Mutating a nanobody against a bacterial DUF4160 protein

The target is a bacterial DUF4160 domain-containing protein: MGKVRRGGYIIVWWAGDHEPRHVHVKTSSGRKLGRLDITAMQGLEGWLPDRKLIEVIQQLKTEGRL

The starting nanobody, numbered sequentially along its chain: QVQLVESGGGSVQAGGSLRLSCVASGDTDSINVYGWFRQAPGKEREGVAALYILLGTTYYADSVKGRFTVSLDNAKNTVYLQMNSLKPEDTALYYCAATKGTASLKPKPEEYDYWGQGTQVTVSA

Here is the predicted structure of the unmutated complex.
Amino acid sequence: MGKVRRGGYIIVWWAGDHEPRHVHVKTSSGRKLGRLDITAMQGLEGWLPDRKLIEVIQQLKTEGRL
Amino acid sequence: QVQLVESGGGSVQAGGSLRLSCVASGDTDSINVYGWFRQAPGKEREGVAALYILLGTTYYADSVKGRFTVSLDNAKNTVYLQMNSLKPEDTALYYCAATKGTASLKPKPEEYDYWGQGTQVTVSA
Repeated sequence: MGKVRRGGYIIVWWAGDHEPRHVHVKTSSGRKLGRLDITAMQGLEGWLPDRKLIEVIQQLKTEGRL
Repeated sequence: QVQLVESGGGSVQAGGSLRLSCVASGDTDSINVYGWFRQAPGKEREGVAALYILLGTTYYADSVKGRFTVSLDNAKNTVYLQMNSLKPEDTALYYCAATKGTASLKPKPEEYDYWGQGTQVTVSA
């Protein structure tokens, strides 16, 4: 399990979670956004990440955590 | 601190076309999604189209698919709604809207922070 609070988001992911490869996202205030497909960079439930969320995901990939 | 100003509304006969414009000013570089909404008298405001800036993904309501096209001219900070094959049921006050935050692909008015004044479209039989 990975978990990070960054950029106003709480992001959680699990090794061996169901495809497509995704993370679970909440805002820091606790509002659940859902699952983000980190290859397509779109929400699996039909939502659109903002620029800051995209930047956080890219940072985590660069850090080797995603 | 985004201002949106719509134009291009008017009266047209069924089968005709109109092109709505929405000029954005202020902190437009931070906009994540533009949306077009419409509201007919006695009805709730409904999402018509949306444009996700980062990936260029578009959404259209089923009632307008194949007839309406949303686009952006970055040089003019202007969002367009091309409306073809217009029908009387397209008669409504049309609003341009924008948000800097996350949003649903199918537009929900409560997710949009910035709104234009609206431009009237009237389609006669």

All structures and outcomes here are computed, and none has been confirmed by experiment.

1. The binder's Y52, in CDR2, packs against target L48 and P49 and hydrogen-bonds to the P49 backbone. In CDR3, T102 rests on target P49 and D50, A103 makes a backbone hydrogen bond with L48, and S104 grazes G46, W47 and L48. Would a variant with Y52→I, T102→Y, A103→R and S104→M lose its modelled grip?

Prediction: Yes, its grip loosens sharply, with no reliable pose. Three larger side chains in a row may crowd the target's loop, though no single mutation can be blamed.

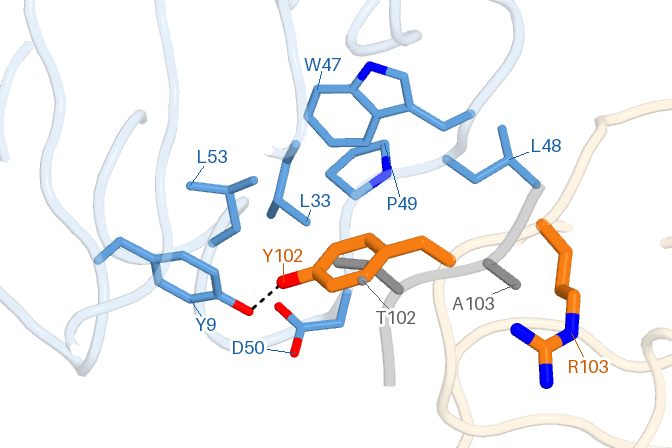
T102→Y and A103→R near target W47, L48, P49 and D50, with old side chains gray, new ones orange and target residues blue. Only one of the repeated predictions is pictured each time, with dashes for its possible hydrogen bonds; the text follows the consensus of the predictions, so the two can differ.

2. Binder S104 only brushes target G46, W47 and L48. How is S104→T alone expected to bind, relative to the parent sequence?

Prediction: Likely far worse, and the model cannot place it confidently. Such faint contacts don't explain the large cost of one added methyl group.

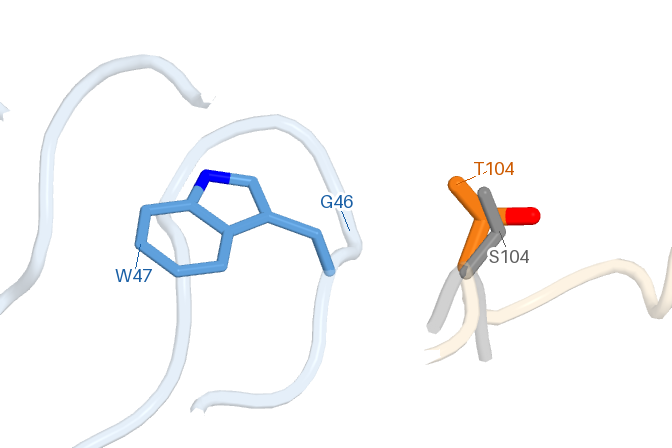
S104→T laid onto the parent's pose, beside target G46 and W47.

3. Binder N32, in CDR1, hydrogen-bonds to the target's P49 backbone and packs against D50. L55 skims target A40, M41 and Q42, G101 skims D50, and L105 lies against L48 while bonding backbone to backbone with G46. Would N32→D, L55→E, G101→Q and L105→S mature the predicted affinity?

Prediction: No, they erode it severely, leaving no dependable pose. Aspartate lacks asparagine's side-chain hydrogen-bond donor and would sit near the acidic target D50, one plausible cause among several.

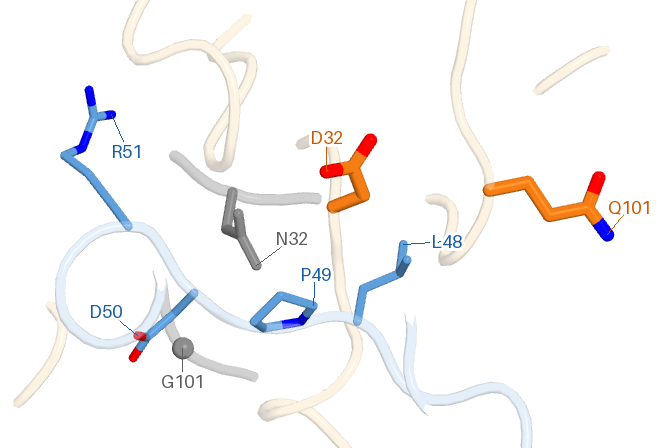
N32→D and G101→Q near target P49, D50 and R51.

4. Binder T57 makes glancing contact with target Q42, as K100 does with D50. Do T57→Y and K100→R make the binder stickier in the model?

Prediction: No, less sticky, and its position becomes uncertain. Both side chains grow, but the contacts reveal no cause. The starting design remains the parent sequence.

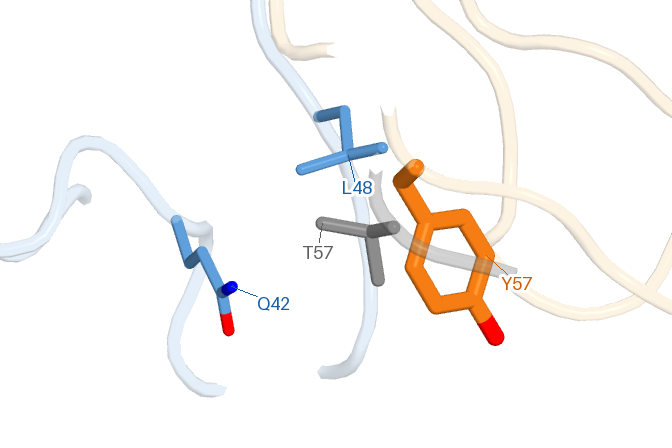
T57→Y near target Q42 and L48.

5. Binder I31, in CDR1, has no consistent contact with the target. What does I31→L do to computed binding?

Prediction: It strengthens binding. The L31 backbone hydrogen-bonds to target R51, while binder V33 now packs against target L48 and T57 against Q42. Since the new bond uses the backbone, leucine probably helps by letting the loop settle differently. This variant becomes the parent sequence.

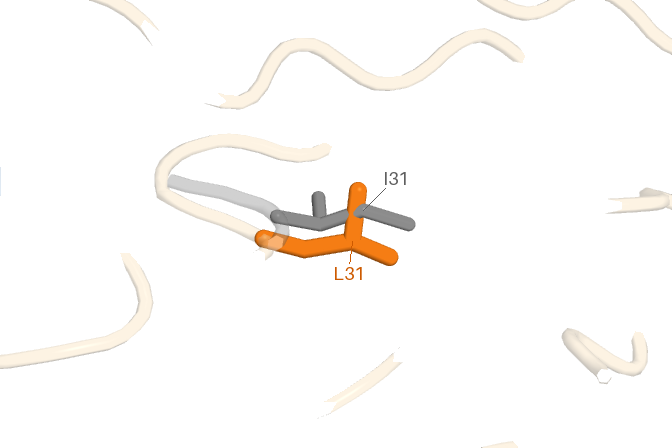
I31→L, with no target residue close enough to be drawn.

6. Binder S30 grazes target R51. V33, Y52 and L105 all lean on target L48, with Y52 also holding P49 and L105 bonding to the G46 backbone. Do S30→I, V33→T, Y52→D and L105→M bring stronger predicted binding than the parent sequence?

Prediction: No, binding weakens greatly, and no convincing pose emerges. Polar threonine and charged aspartate may be poor partners for the greasy target L48.

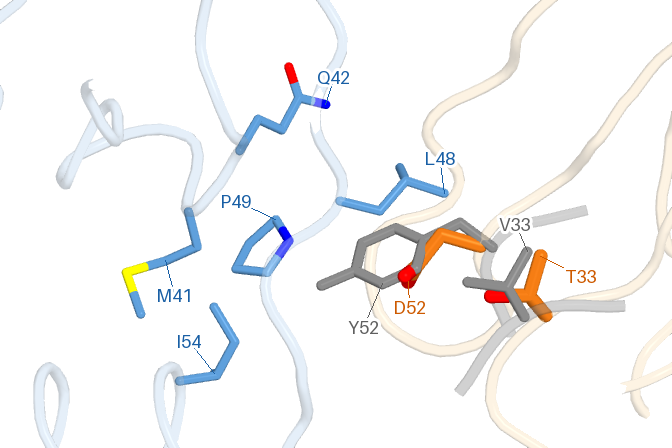
Y52→D and V33→T near target L48, P49 and I54.

7. Binder L55 now packs against target M41, and A103 keeps its backbone bond to L48. Would L55→Y with A103→M cost the binder its modelled grip?

Prediction: Yes, its grip slackens drastically, and the complex is no longer confidently placed. Either larger side chain could be too much for its space.

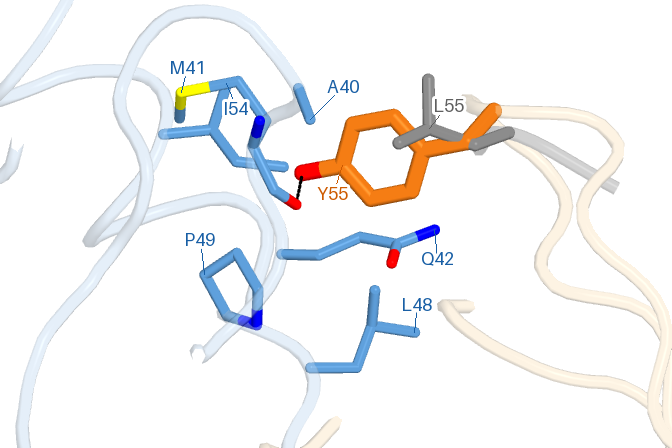
L55→Y near target M41, Q42 and I54.

8. Binder L31 bonds through its backbone to target R51, Y52 holds L48 and P49, L55 meets M41, and K100 skims D50. What is the expected outcome of L31→N, Y52→F, L55→V and K100→R?

Prediction: Binding is likely to be badly impaired, with no trustworthy pose. Giving up the helpful L31 may contribute, as may shortening L55, but their effects cannot be separated from the rest.

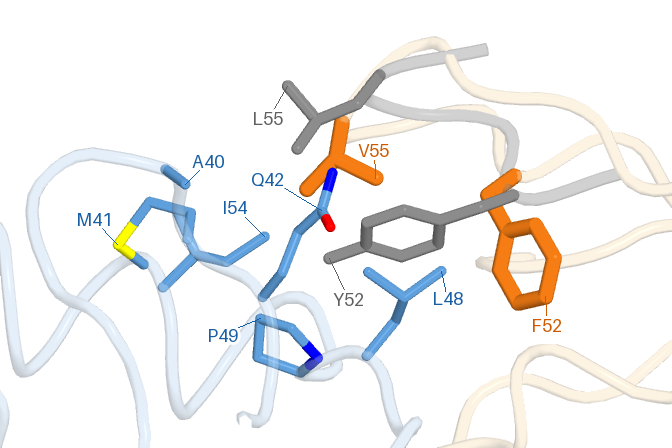
Y52→F and L55→V near target M41, L48, P49 and I54.

9. Binder S30 brushes target R51 and S104 brushes G46 through L48, while L55 rests on M41 and L105 engages G46 and L48. Would S30→N, L55→Y, S104→Y and L105→T count as affinity-maturing in the model?

Prediction: No, affinity falls steeply, and the pose is unresolved. The variant disturbs the already sensitive S104 and makes position 105 more polar, and either could matter.

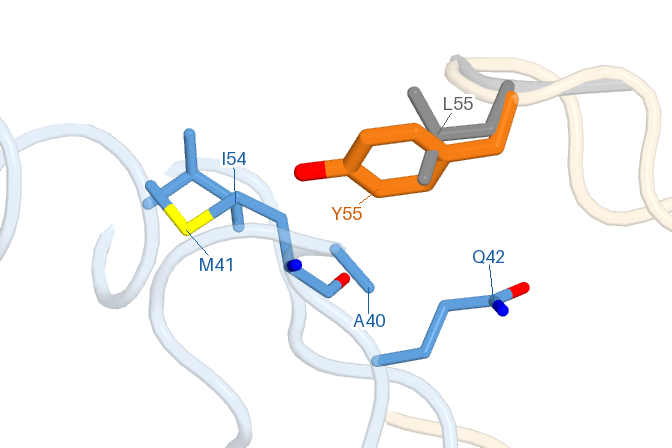
L55→Y laid onto the parent's pose, near target A40, M41, Q42 and I54.

10. In the parent sequence, D29 makes only light contact with target R51, while Y52 packs against L48 and P49 and bonds to the P49 backbone. Are D29→Q and Y52→L predicted to make the binder stickier?

Prediction: Yes, stickier. The Q29 backbone hydrogen-bonds to target R51, and L52 keeps the L48 packing but gives up P49. Binder L55 gains packing on target I54 and L105 on G46, while T57 loses a hydrogen bond to Q42. Trimming the ring may let neighbours move closer, though the credit belongs to the pair. Both mutations are carried forward.

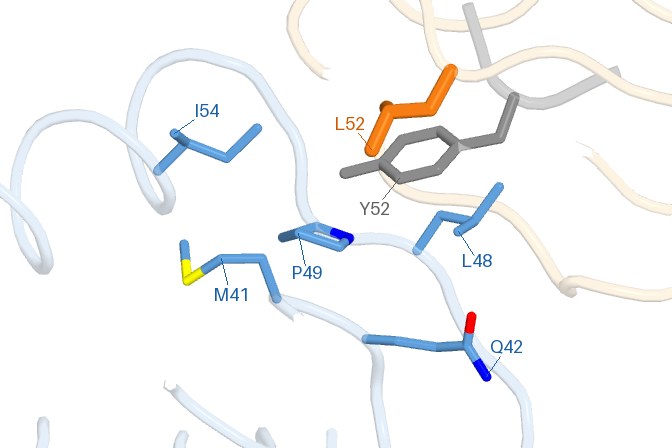
Y52→L near target L48, P49 and I54.

11. Binder L105 packs against target Q42, G46 and L48, with a backbone bond to G46. What does L105→V do to modelled binding?

Prediction: Nothing notable; binding holds steady. Valine keeps those contacts and adds target W47, suggesting that a smaller hydrophobic residue fills the site adequately. The parent sequence keeps leucine.

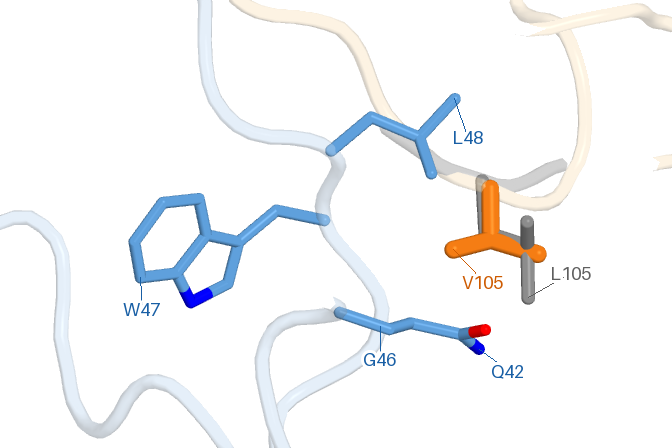
L105→V beside target Q42, G46, W47 and L48.

12. Binder S104 still just skims target G46, W47 and L48. Does S104→G yield stronger computed binding than the parent sequence?

Prediction: No, binding is much weaker, without a credible pose. Shrinking this residue hurts as enlarging it does, so serine may help shape the loop between the backbone bonds at binder positions 103 and 105.

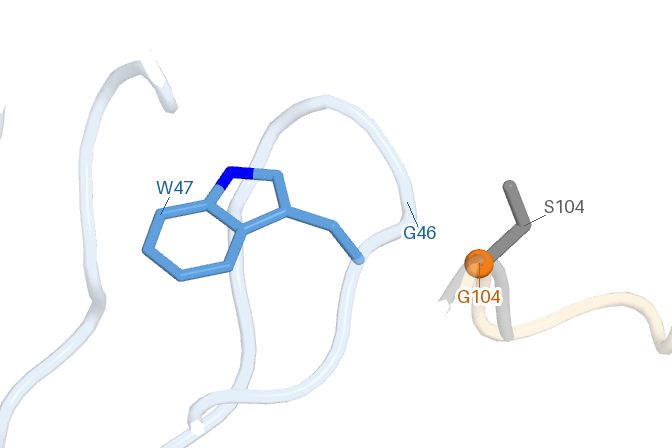
S104→G beside target G46 and W47.

13. Binder I53 grazes target R51, L55 packs against M41 and I54, T102 sits on P49 and D50, and S104 brushes G46 through L48. Would I53→P, L55→Y, T102→M and S104→Q loosen the predicted grip?

Prediction: Yes, considerably, and the model settles on no firm pose. Losing S104 might be enough, and proline could also distort CDR2.

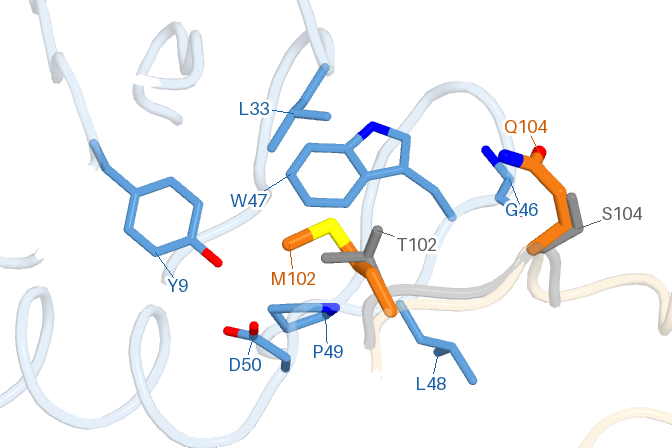
T102→M and S104→Q near target W47, L48, P49 and D50.

14. Binder G101 lies at the fringe of target D50. How is G101→D expected to compare with the parent sequence?

Prediction: Likely comparable. D101 also makes only marginal contact with target D50, perhaps too little for the like charges to matter. The mutation is not kept.

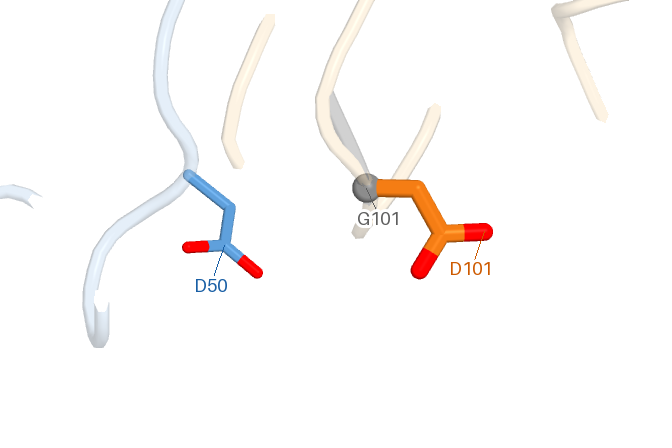
G101→D near target D50.

15. Binder T102 rests on target P49 and D50, while L105 covers Q42, G46 and L48 and bonds to the G46 backbone. Would T102→V with L105→E mature the modelled affinity?

Prediction: No, affinity erodes heavily, and no reliable pose remains. Valine is about threonine's size, so the likelier culprit is glutamate's charge against the hydrophobic target L48.

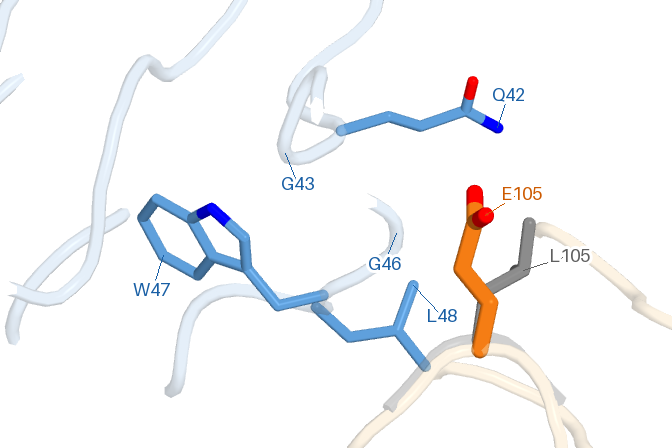
L105→E near target Q42, G46, W47 and L48.

16. Binder K100 skims target D50, T102 packs against P49 and D50, A103 bonds to the L48 backbone, and L105 engages Q42, G46 and L48. Do K100→S, T102→V, A103→V and L105→V make a stickier binder in the model?

Prediction: Yes, stickier. V102 and V105 both add packing on target W47, and V103 adds packing on L48. Both backbone bonds survive, S100 still only skims D50, and binder V33 loses its L48 packing. Compact hydrophobic side chains seem to suit this loop. Since L105→V alone changes little, the gain probably involves the other mutations. All four are kept.

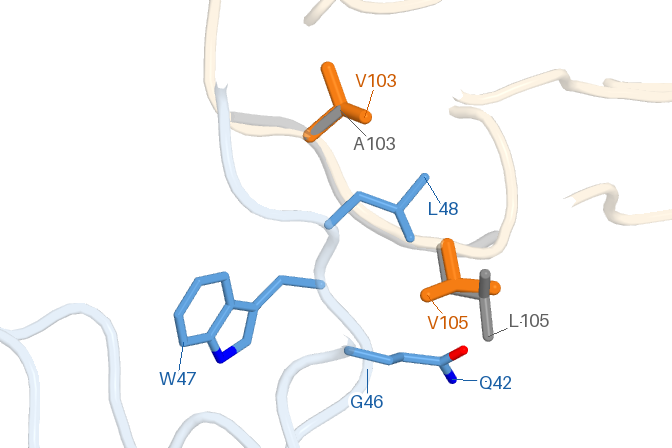
L105→V and A103→V beside target Q42, G46, W47 and L48.

That last variant is the best overall, with a confidently modelled interface and far better predicted binding than the start: QVQLVESGGGSVQAGGSLRLSCVASGDTQSLNVYGWFRQAPGKEREGVAALLILLGTTYYADSVKGRFTVSLDNAKNTVYLQMNSLKPEDTALYYCAATSGVVSVKPKPEEYDYWGQGTQVTVSA

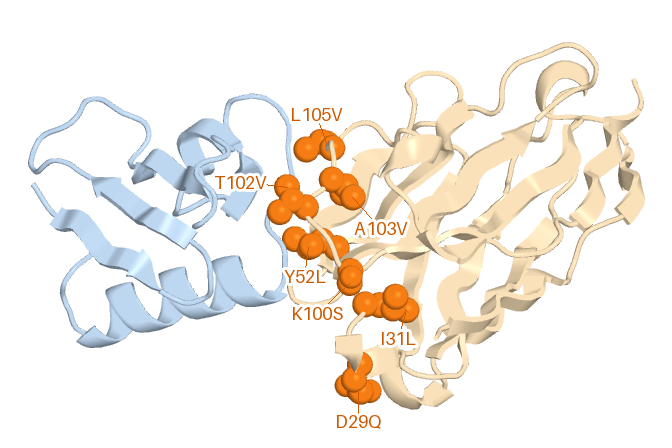
The final complex, with the target pale blue, the binder pale orange and side chains that differ from the start as orange spheres.

What does this target want? The predictions favor a binder that follows its loop from G46 to D50. Binder positions 103 and 105 make backbone hydrogen bonds to target L48 and G46, and valines at 102, 103 and 105 cover W47, L48 and P49. Leucine serves about as well at 105.

In CDR2, the predictions favor leucines at 52, 54 and 55, against the hydrophobic patch of target M41, L48 and I54. In CDR1, Q29 and L31 offer their backbones to target R51, while N32 bonds to the P49 backbone and packs against D50.

The clearest thing to avoid is replacing binder S104, where both threonine and glycine bring large predicted losses despite its light contact. Long or bulky residues at 102 and 103, tyrosine at 55, and polar or charged residues at 105 also look unfavorable, although they appear only alongside other mutations.